How does a helical binder settle onto a surface where lysines and arginines surround a hydrophobic patch, flanked by loops rich in serine, glycine and histidine? This site on a WYL domain-containing protein poses that problem for an 85-residue minibinder. All structures and outcomes here are computed rather than measured, with each binding change reflecting how a structure prediction model scores the interface.

Target sequence: MVDAMELQSACDASLRFAIENKRLVCFLYNSKWRVAEPHDYGVKHGASRLLVYQVRGESSGIVRGWKLLDTAKIDQLAVLEATFRGTRGRPDQHHIHWDELFARVR

Starting binder: SKEASLEYLRGFFAELREQFEELIARAKSPEKKRFAEEQLARFERAIENAFAAGDIKAIRDILEDFLLAIEELEQEVDEENEQQQ

The two are predicted to dock like this:
Amino acid sequence: MVDAMELQSACDASLRFAIENKRLVCFLYNSKWRVAEPHDYGVKHGASRLLVYQVRGESSGIVRGWKLLDTAKIDQLAVLEATFRGTRGRPDQHHIHWDELFARVR
Amino acid sequence: SKEASLEYLRGFFAELREQFEELIARAKSPEKKRFAEEQLARFERAIENAFAAGDIKAIRDILEDFLLAIEELEQEVDEENEQQQ
Repeated sequence: MVDAMELQSACDASLRFAIENKRLVCFLYNSKWRVAEPHDYGVKHGASRLLVYQVRGESSGIVRGWKLLDTAKIDQLAVLEATFRGTRGRPDQHHIHWDELFARVR
Repeated sequence: SKEASLEYLRGFFAELREQFEELIARAKSPEKKRFAEEQLARFERAIENAFAAGDIKAIRDILEDFLLAIEELEQEVDEENEQQQ
């Protein structure tokens, strides 16, 4: 039986794995299903956050684009078989600055 | 180069501005729309000043806050839609 502590650990490991392997992720966020590229995972402004580029699914606004998510609000995370090309930035460019960076896609 | 970084950051801001403007358009409360429009105007003024100064650190700080504001507005629009069911 998986409790809440193990689920949080599974999300941490799954996010690192997906970022390291350039895998798309699917998840529930604000009651909407999303498919996104996980780019940066770390601590920003006192919370664990995930920078994604959403590619499909739902949004109250524009579906495709950059979104900075609170990982505590990510539910039912699944790492998909589908992959993406990697970072959308240039090698010498940065998306944002993190207080602590756990993983960043290449 | 500094100019390449600034050009990239201008594009990044343009994309985020488009997202925020779409959320404003989809918000139903006139009060929330006005507040969000004022918020956007403040972000635009701040980032224009930072670009004029070539201040990459300030630009990134503003963009980071803008990303958070976008997420907050999306949540407010989601809640607004749920309350009208």

Problem: The first candidate combines S5→D in binder helix 1 with N49→A in helix 2. S5 grazes target Q93, and N49 has no lasting contact. What follows?

Solution: Predicted affinity is essentially unchanged, so the starting binder remains the working design. D5 forms a salt bridge with target R90, apparently not enough to matter here, and A49 stays out of contact.

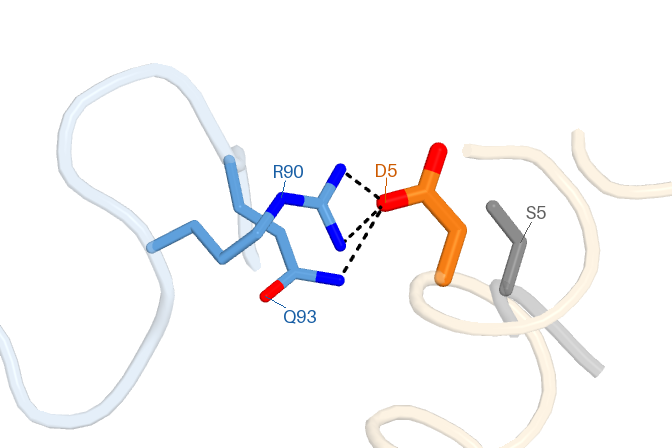
S5→D beside target R90 and Q93, with the old side chain gray, the new one orange and target residues blue. Dashes in these pictures mark polar contacts in a single prediction; the text follows the consensus of the predictions, so the two can differ.

Problem: What if S5→D comes with A4→E, at a neighboring position that has no stable hold on the target?

Solution: Predicted affinity is higher, and both replacements enter the working design. Both acids pair with target R90, E4 also lies against it, and D5 hydrogen-bonds to target Q93. The previous candidate suggests that E4 contributes, though it may need D5 beside it.

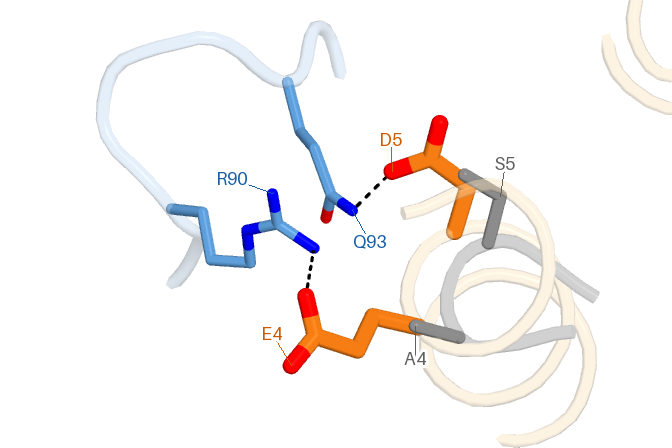
A4→E and S5→D with target R90 and Q93.

Problem: Near the end of binder helix 3, E82 brushes target N30 and S31. How does E82→F fare?

Solution: The score stays about level, and the replacement is left behind. The ring finds no steady partner, probably because it lies beyond the useful interface.

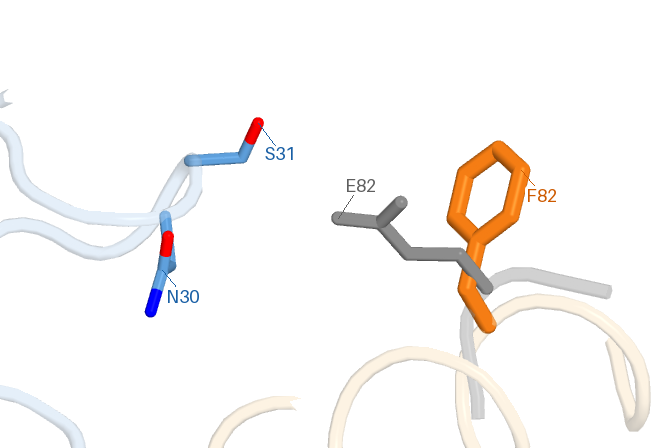
E82→F near target N30 and S31.

Problem: Binder Y8, in helix 1, rests against target G89, Q93 and H95 and hydrogen-bonds to H95. What does removing its hydroxyl with Y8→F do?

Solution: This candidate is superior by the score and becomes the working design. F8 lies against target Q93 and H94, and binder F12 moves from H95 to H94. A hydroxyl must shed water to enter an interface, and here its hydrogen bond may not repay that cost.

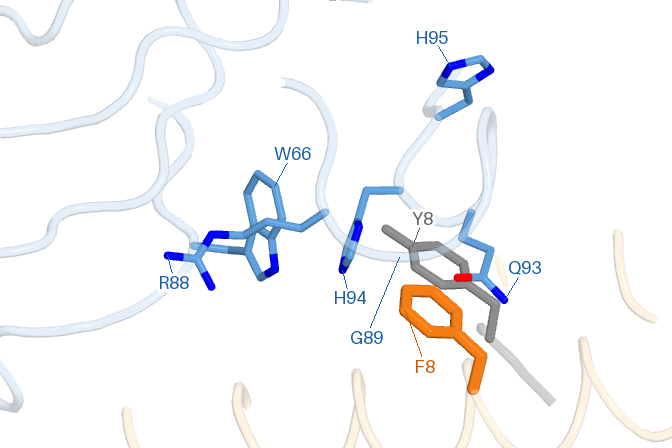
Y8→F among target G89, Q93, H94 and H95.

Problem: The binder's first residue, S1, only skims target R90. Does S1→T matter?

Solution: Predicted affinity is lower, so serine stays. T1 makes no persistent contact, and so small a difference in contacts does not explain the result.

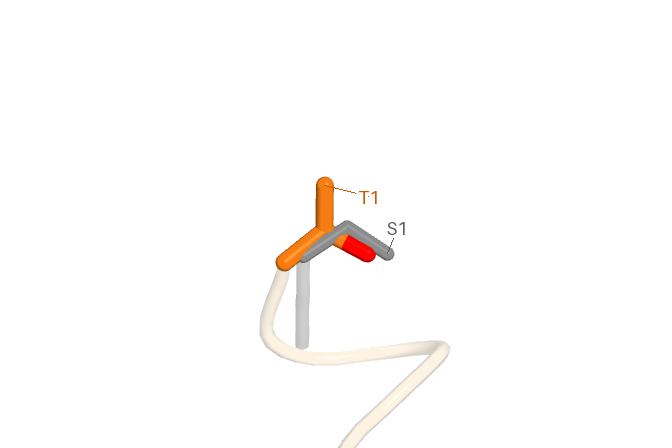
S1→T with the old binder overlaid on the new pose and no target residue near enough to draw.

Problem: D78, in binder helix 3, hydrogen-bonds to target N30 and S60. What happens when D78→L makes it nonpolar?

Solution: The score hardly moves, and D78 is retained. The binder shifts, L78 meets target G61 and I62, and binder D5 loses its salt bridge to target R90. New hydrophobic contact may roughly offset the lost polar bonds.

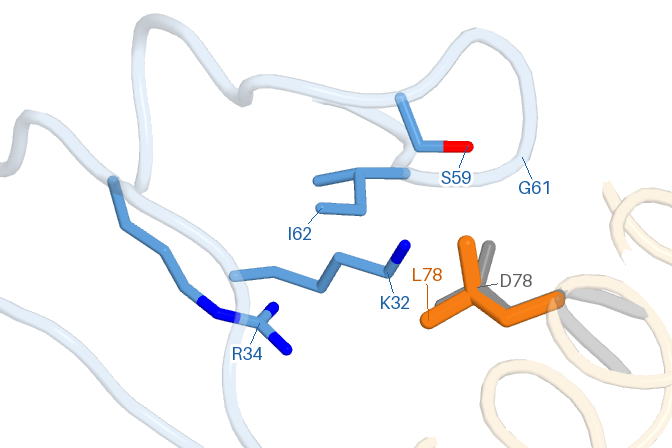
D78→L near target K32, G61 and I62, with the old binder overlaid on the new pose.

Problem: Binder L67, in helix 3, sits against target W66 and L68. How does this hydrophobic patch respond to L67→W?

Solution: Predicted affinity is far lower, and leucine stays. W67 contacts target L51, L68 and I96 but not W66, while binder Q19 loses its hydrogen bond to the W66 backbone. The bulky indole probably cannot fit where leucine does and disturbs its surroundings.

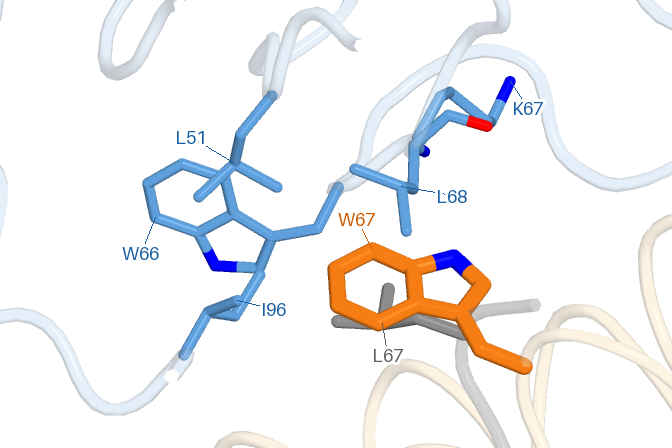
L67→W among target L51, W66, L68 and I96.

Problem: R26, in binder helix 1, hydrogen-bonds to the backbone of target S60. What does reversing its charge with R26→E bring?

Solution: The two designs score about alike, so R26 remains. E26 leans on target S60 and bonds to the backbone of G61. A backbone offers both donors and acceptors, which may let this loop accommodate either charge.

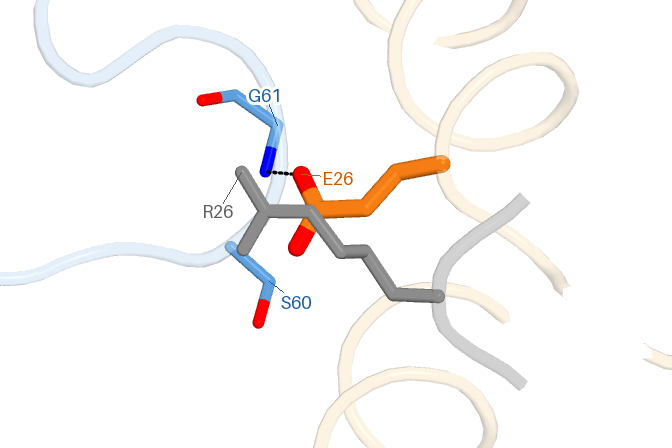
R26→E beside target S60 and G61.

Problem: In binder helix 1, F8 touches target Q93 and H94, and E18 lies against target I62. What comes of F8→Y with E18→I?

Solution: The pair is inferior by the score and is dropped. Y8 regains its hydrogen bond to target H95, while I18 scarcely reaches I62. This agrees with the earlier preference for phenylalanine over tyrosine, though either replacement could contribute.

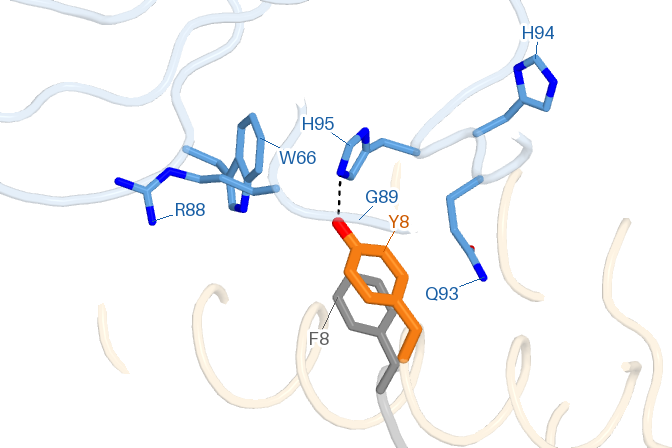
F8→Y with target G89, Q93, H94 and H95.

Problem: Binder E4 pairs with target R90, and binder R60, in helix 3, hydrogen-bonds to the backbone of target Q93 and H95. Where do E4→A and R60→Y lead?

Solution: Predicted affinity is about the same, and neither is adopted. A4 gives up the salt bridge, while Y60 lies along target H94 through H97 and bonds to Q93 and the H94 backbone. A loss and a gain may cancel, or both may be small.

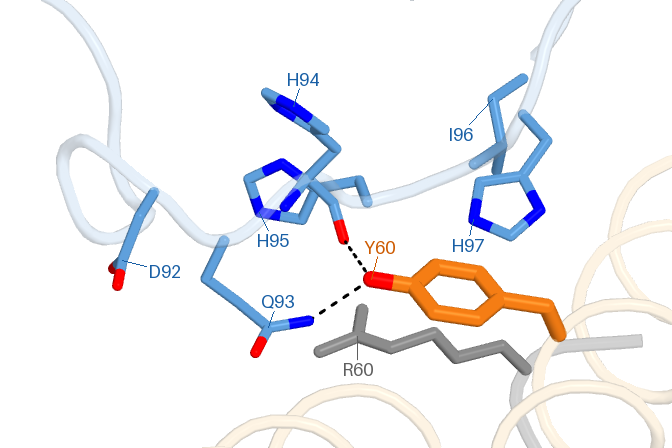
R60→Y along target residues D92 through H97.

Problem: In helix 3, binder L68 touches target H45, R49 and L68, while binder E74 pairs with target R34 and hydrogen-bonds to S59 and S60. What is the effect of L68→N with E74→H?

Solution: The score shows little difference, and the working design stands. In a shifted pose, N68 is nearly out of contact and H74 hydrogen-bonds to target K67. The rearrangement may compensate for what is lost.

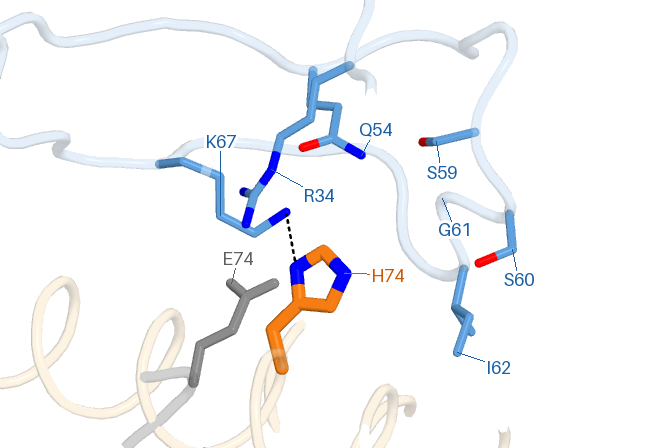
E74→H among target R34, S59, S60 and K67.

Problem: Binder R60 donates hydrogen bonds to the backbone of the target's histidine-rich loop. How does R60→E compare?

Solution: Predicted affinity is lower, so arginine is kept. E60 touches target I96 but makes none of those bonds, plausibly because a carboxylate cannot donate to backbone carbonyls.

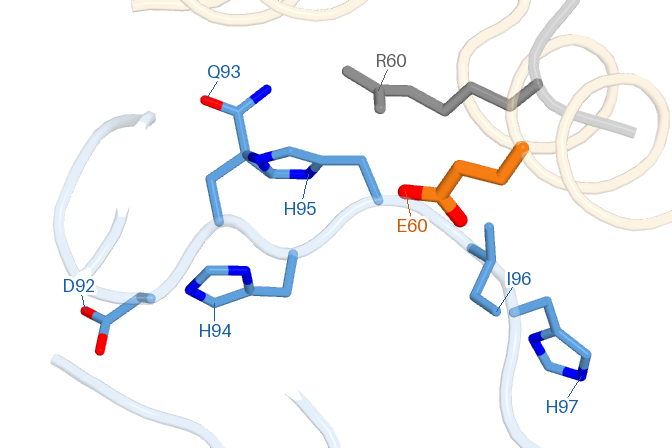
R60→E beside target Q93, H94, H95 and I96.

Problem: E64, in binder helix 3, contacts target K44, I96 and H97, with a salt bridge to K44 and a hydrogen bond to the H97 backbone. What does E64→A do?

Solution: Predicted affinity is higher, and A64 joins the working design. Alanine touches only target I96, while binder F8 and F12 move from target H94 to H95. A small, helix-favoring residue may let the loop settle without the expense of burying a charge.

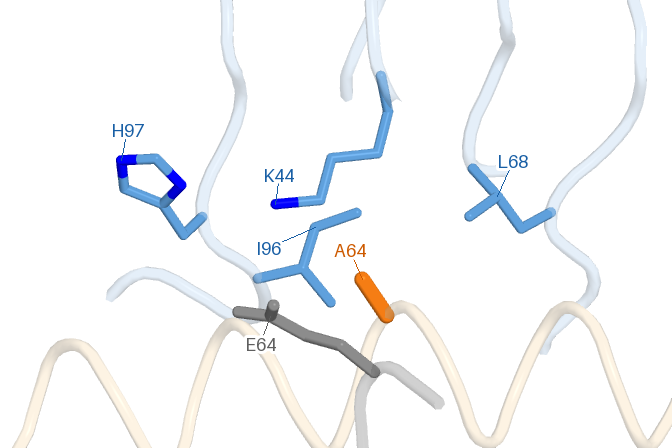
E64→A with target K44, I96 and H97.

Problem: Binder F12, in helix 1, now lies against target W66 and H95. What happens with F12→D?

Solution: The result is roughly a tie, and F12 stays. D12 hydrogen-bonds to target H95, but both it and binder L16 lose touch with target W66. The new bond may compensate, though the contacts do not fully explain this tolerance.

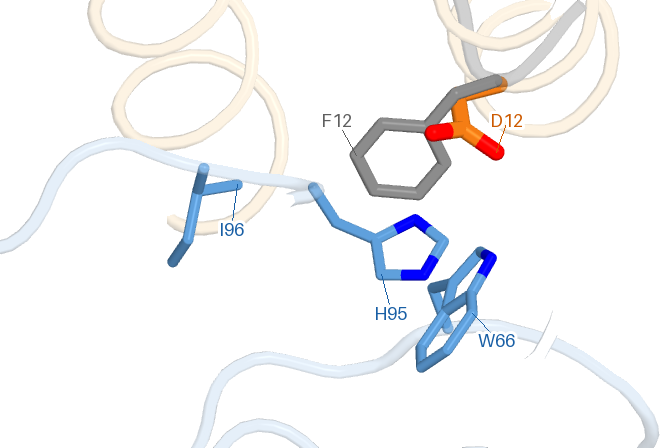
F12→D near target W66, H95 and I96.

Problem: Binder R60 now rests on target H94, I96 and H97 and bonds to the H94 backbone. How does R60→F perform?

Solution: It is inferior by the score and is set aside. F60 covers target H94 through H97 and keeps a main-chain bond to H97, but the bond to H94 disappears, as does binder K57's contact with H97. Taken with the tyrosine and glutamate candidates, this suggests that a side-chain hydrogen-bond donor matters here.

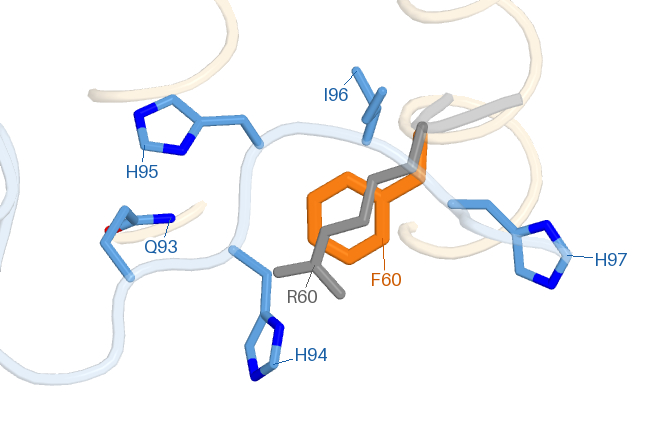
R60→F along target residues Q93 through H97.

Problem: Binder F8 contacts target G89, Q93 and H95, while binder R26 lies on target S60 and G61 and bonds to the S60 backbone. What about F8→L with R26→N?

Solution: Predicted affinity holds about steady, and neither is carried forward. L8 meets target R90 and Q93, and N26 preserves the backbone bond. The smaller residues seem to do enough of the same work.

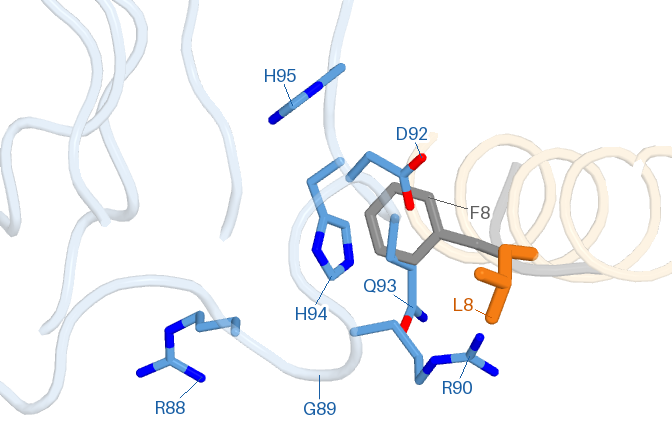
F8→L among target G89, R90, Q93 and H95.

Problem: With binder F8 still against target G89, Q93 and H95, what does a positive charge from F8→R do?

Solution: The score is much the same, leaving F8 in place. R8 lies along target R90, P91 and Q93 and bonds to the P91 backbone. That may offset both the like charge near R90 and the loss of binder E4's salt bridge.

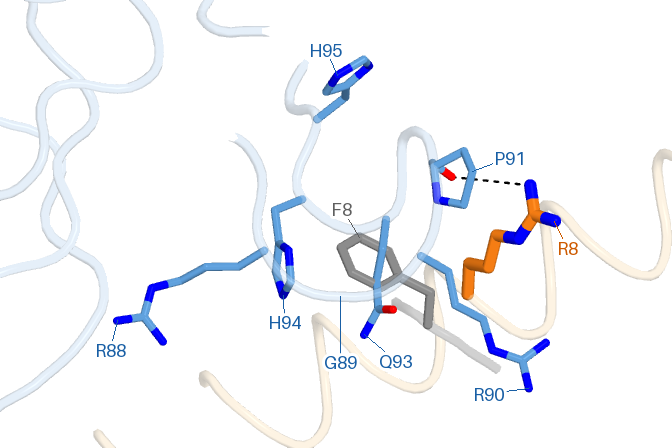
F8→R beside target R90, P91 and Q93.

The best design overall carries A4→E, S5→D, Y8→F and E64→A. Its predicted affinity is far higher than that of the starting binder, and its interface is modelled with confidence.

Final binder: SKEEDLEFLRGFFAELREQFEELIARAKSPEKKRFAEEQLARFERAIENAFAAGDIKAIRDILADFLLAIEELEQEVDEENEQQQ

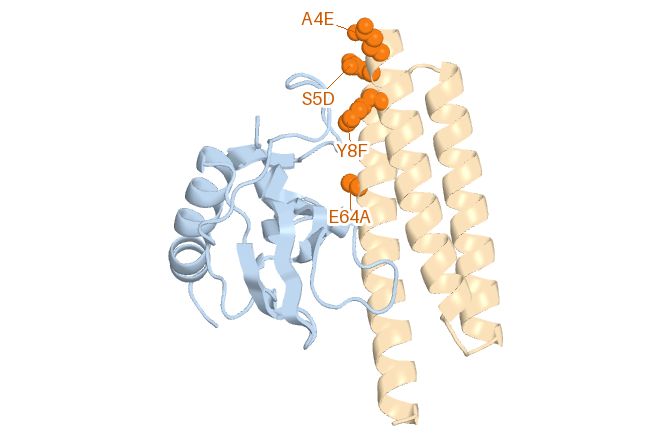
The whole final complex, with the target pale blue, the binder pale orange and side chains that differ from the start as orange spheres.

What, then, does this target want? The predictions favor a hydrophobic center of moderate bulk, with binder L67 against target W66 and L68. Binder F12, L16 and Q19 also engage target W66, although position 12 tolerates aspartate. Along the target's histidine-rich loop, they favor a small alanine at binder position 64 and a hydrogen-bond donor such as arginine at 60. Phenylalanine suits position 8, where arginine and, in a paired replacement, leucine score similarly.

Around this center, the favored design sets acids against the target's basic residues. Binder E4, introduced with D5, pairs with target R90, while binder D61, E74 and D78 pair with target K44, R34 and K32, respectively. Positions 26, 74 and 78 appear to accept other chemistry. The predictions argue against tryptophan at binder position 67 above all, and also against glutamate or phenylalanine at 60, tyrosine at 8, threonine at 1 and, despite its salt bridge, glutamate at 64.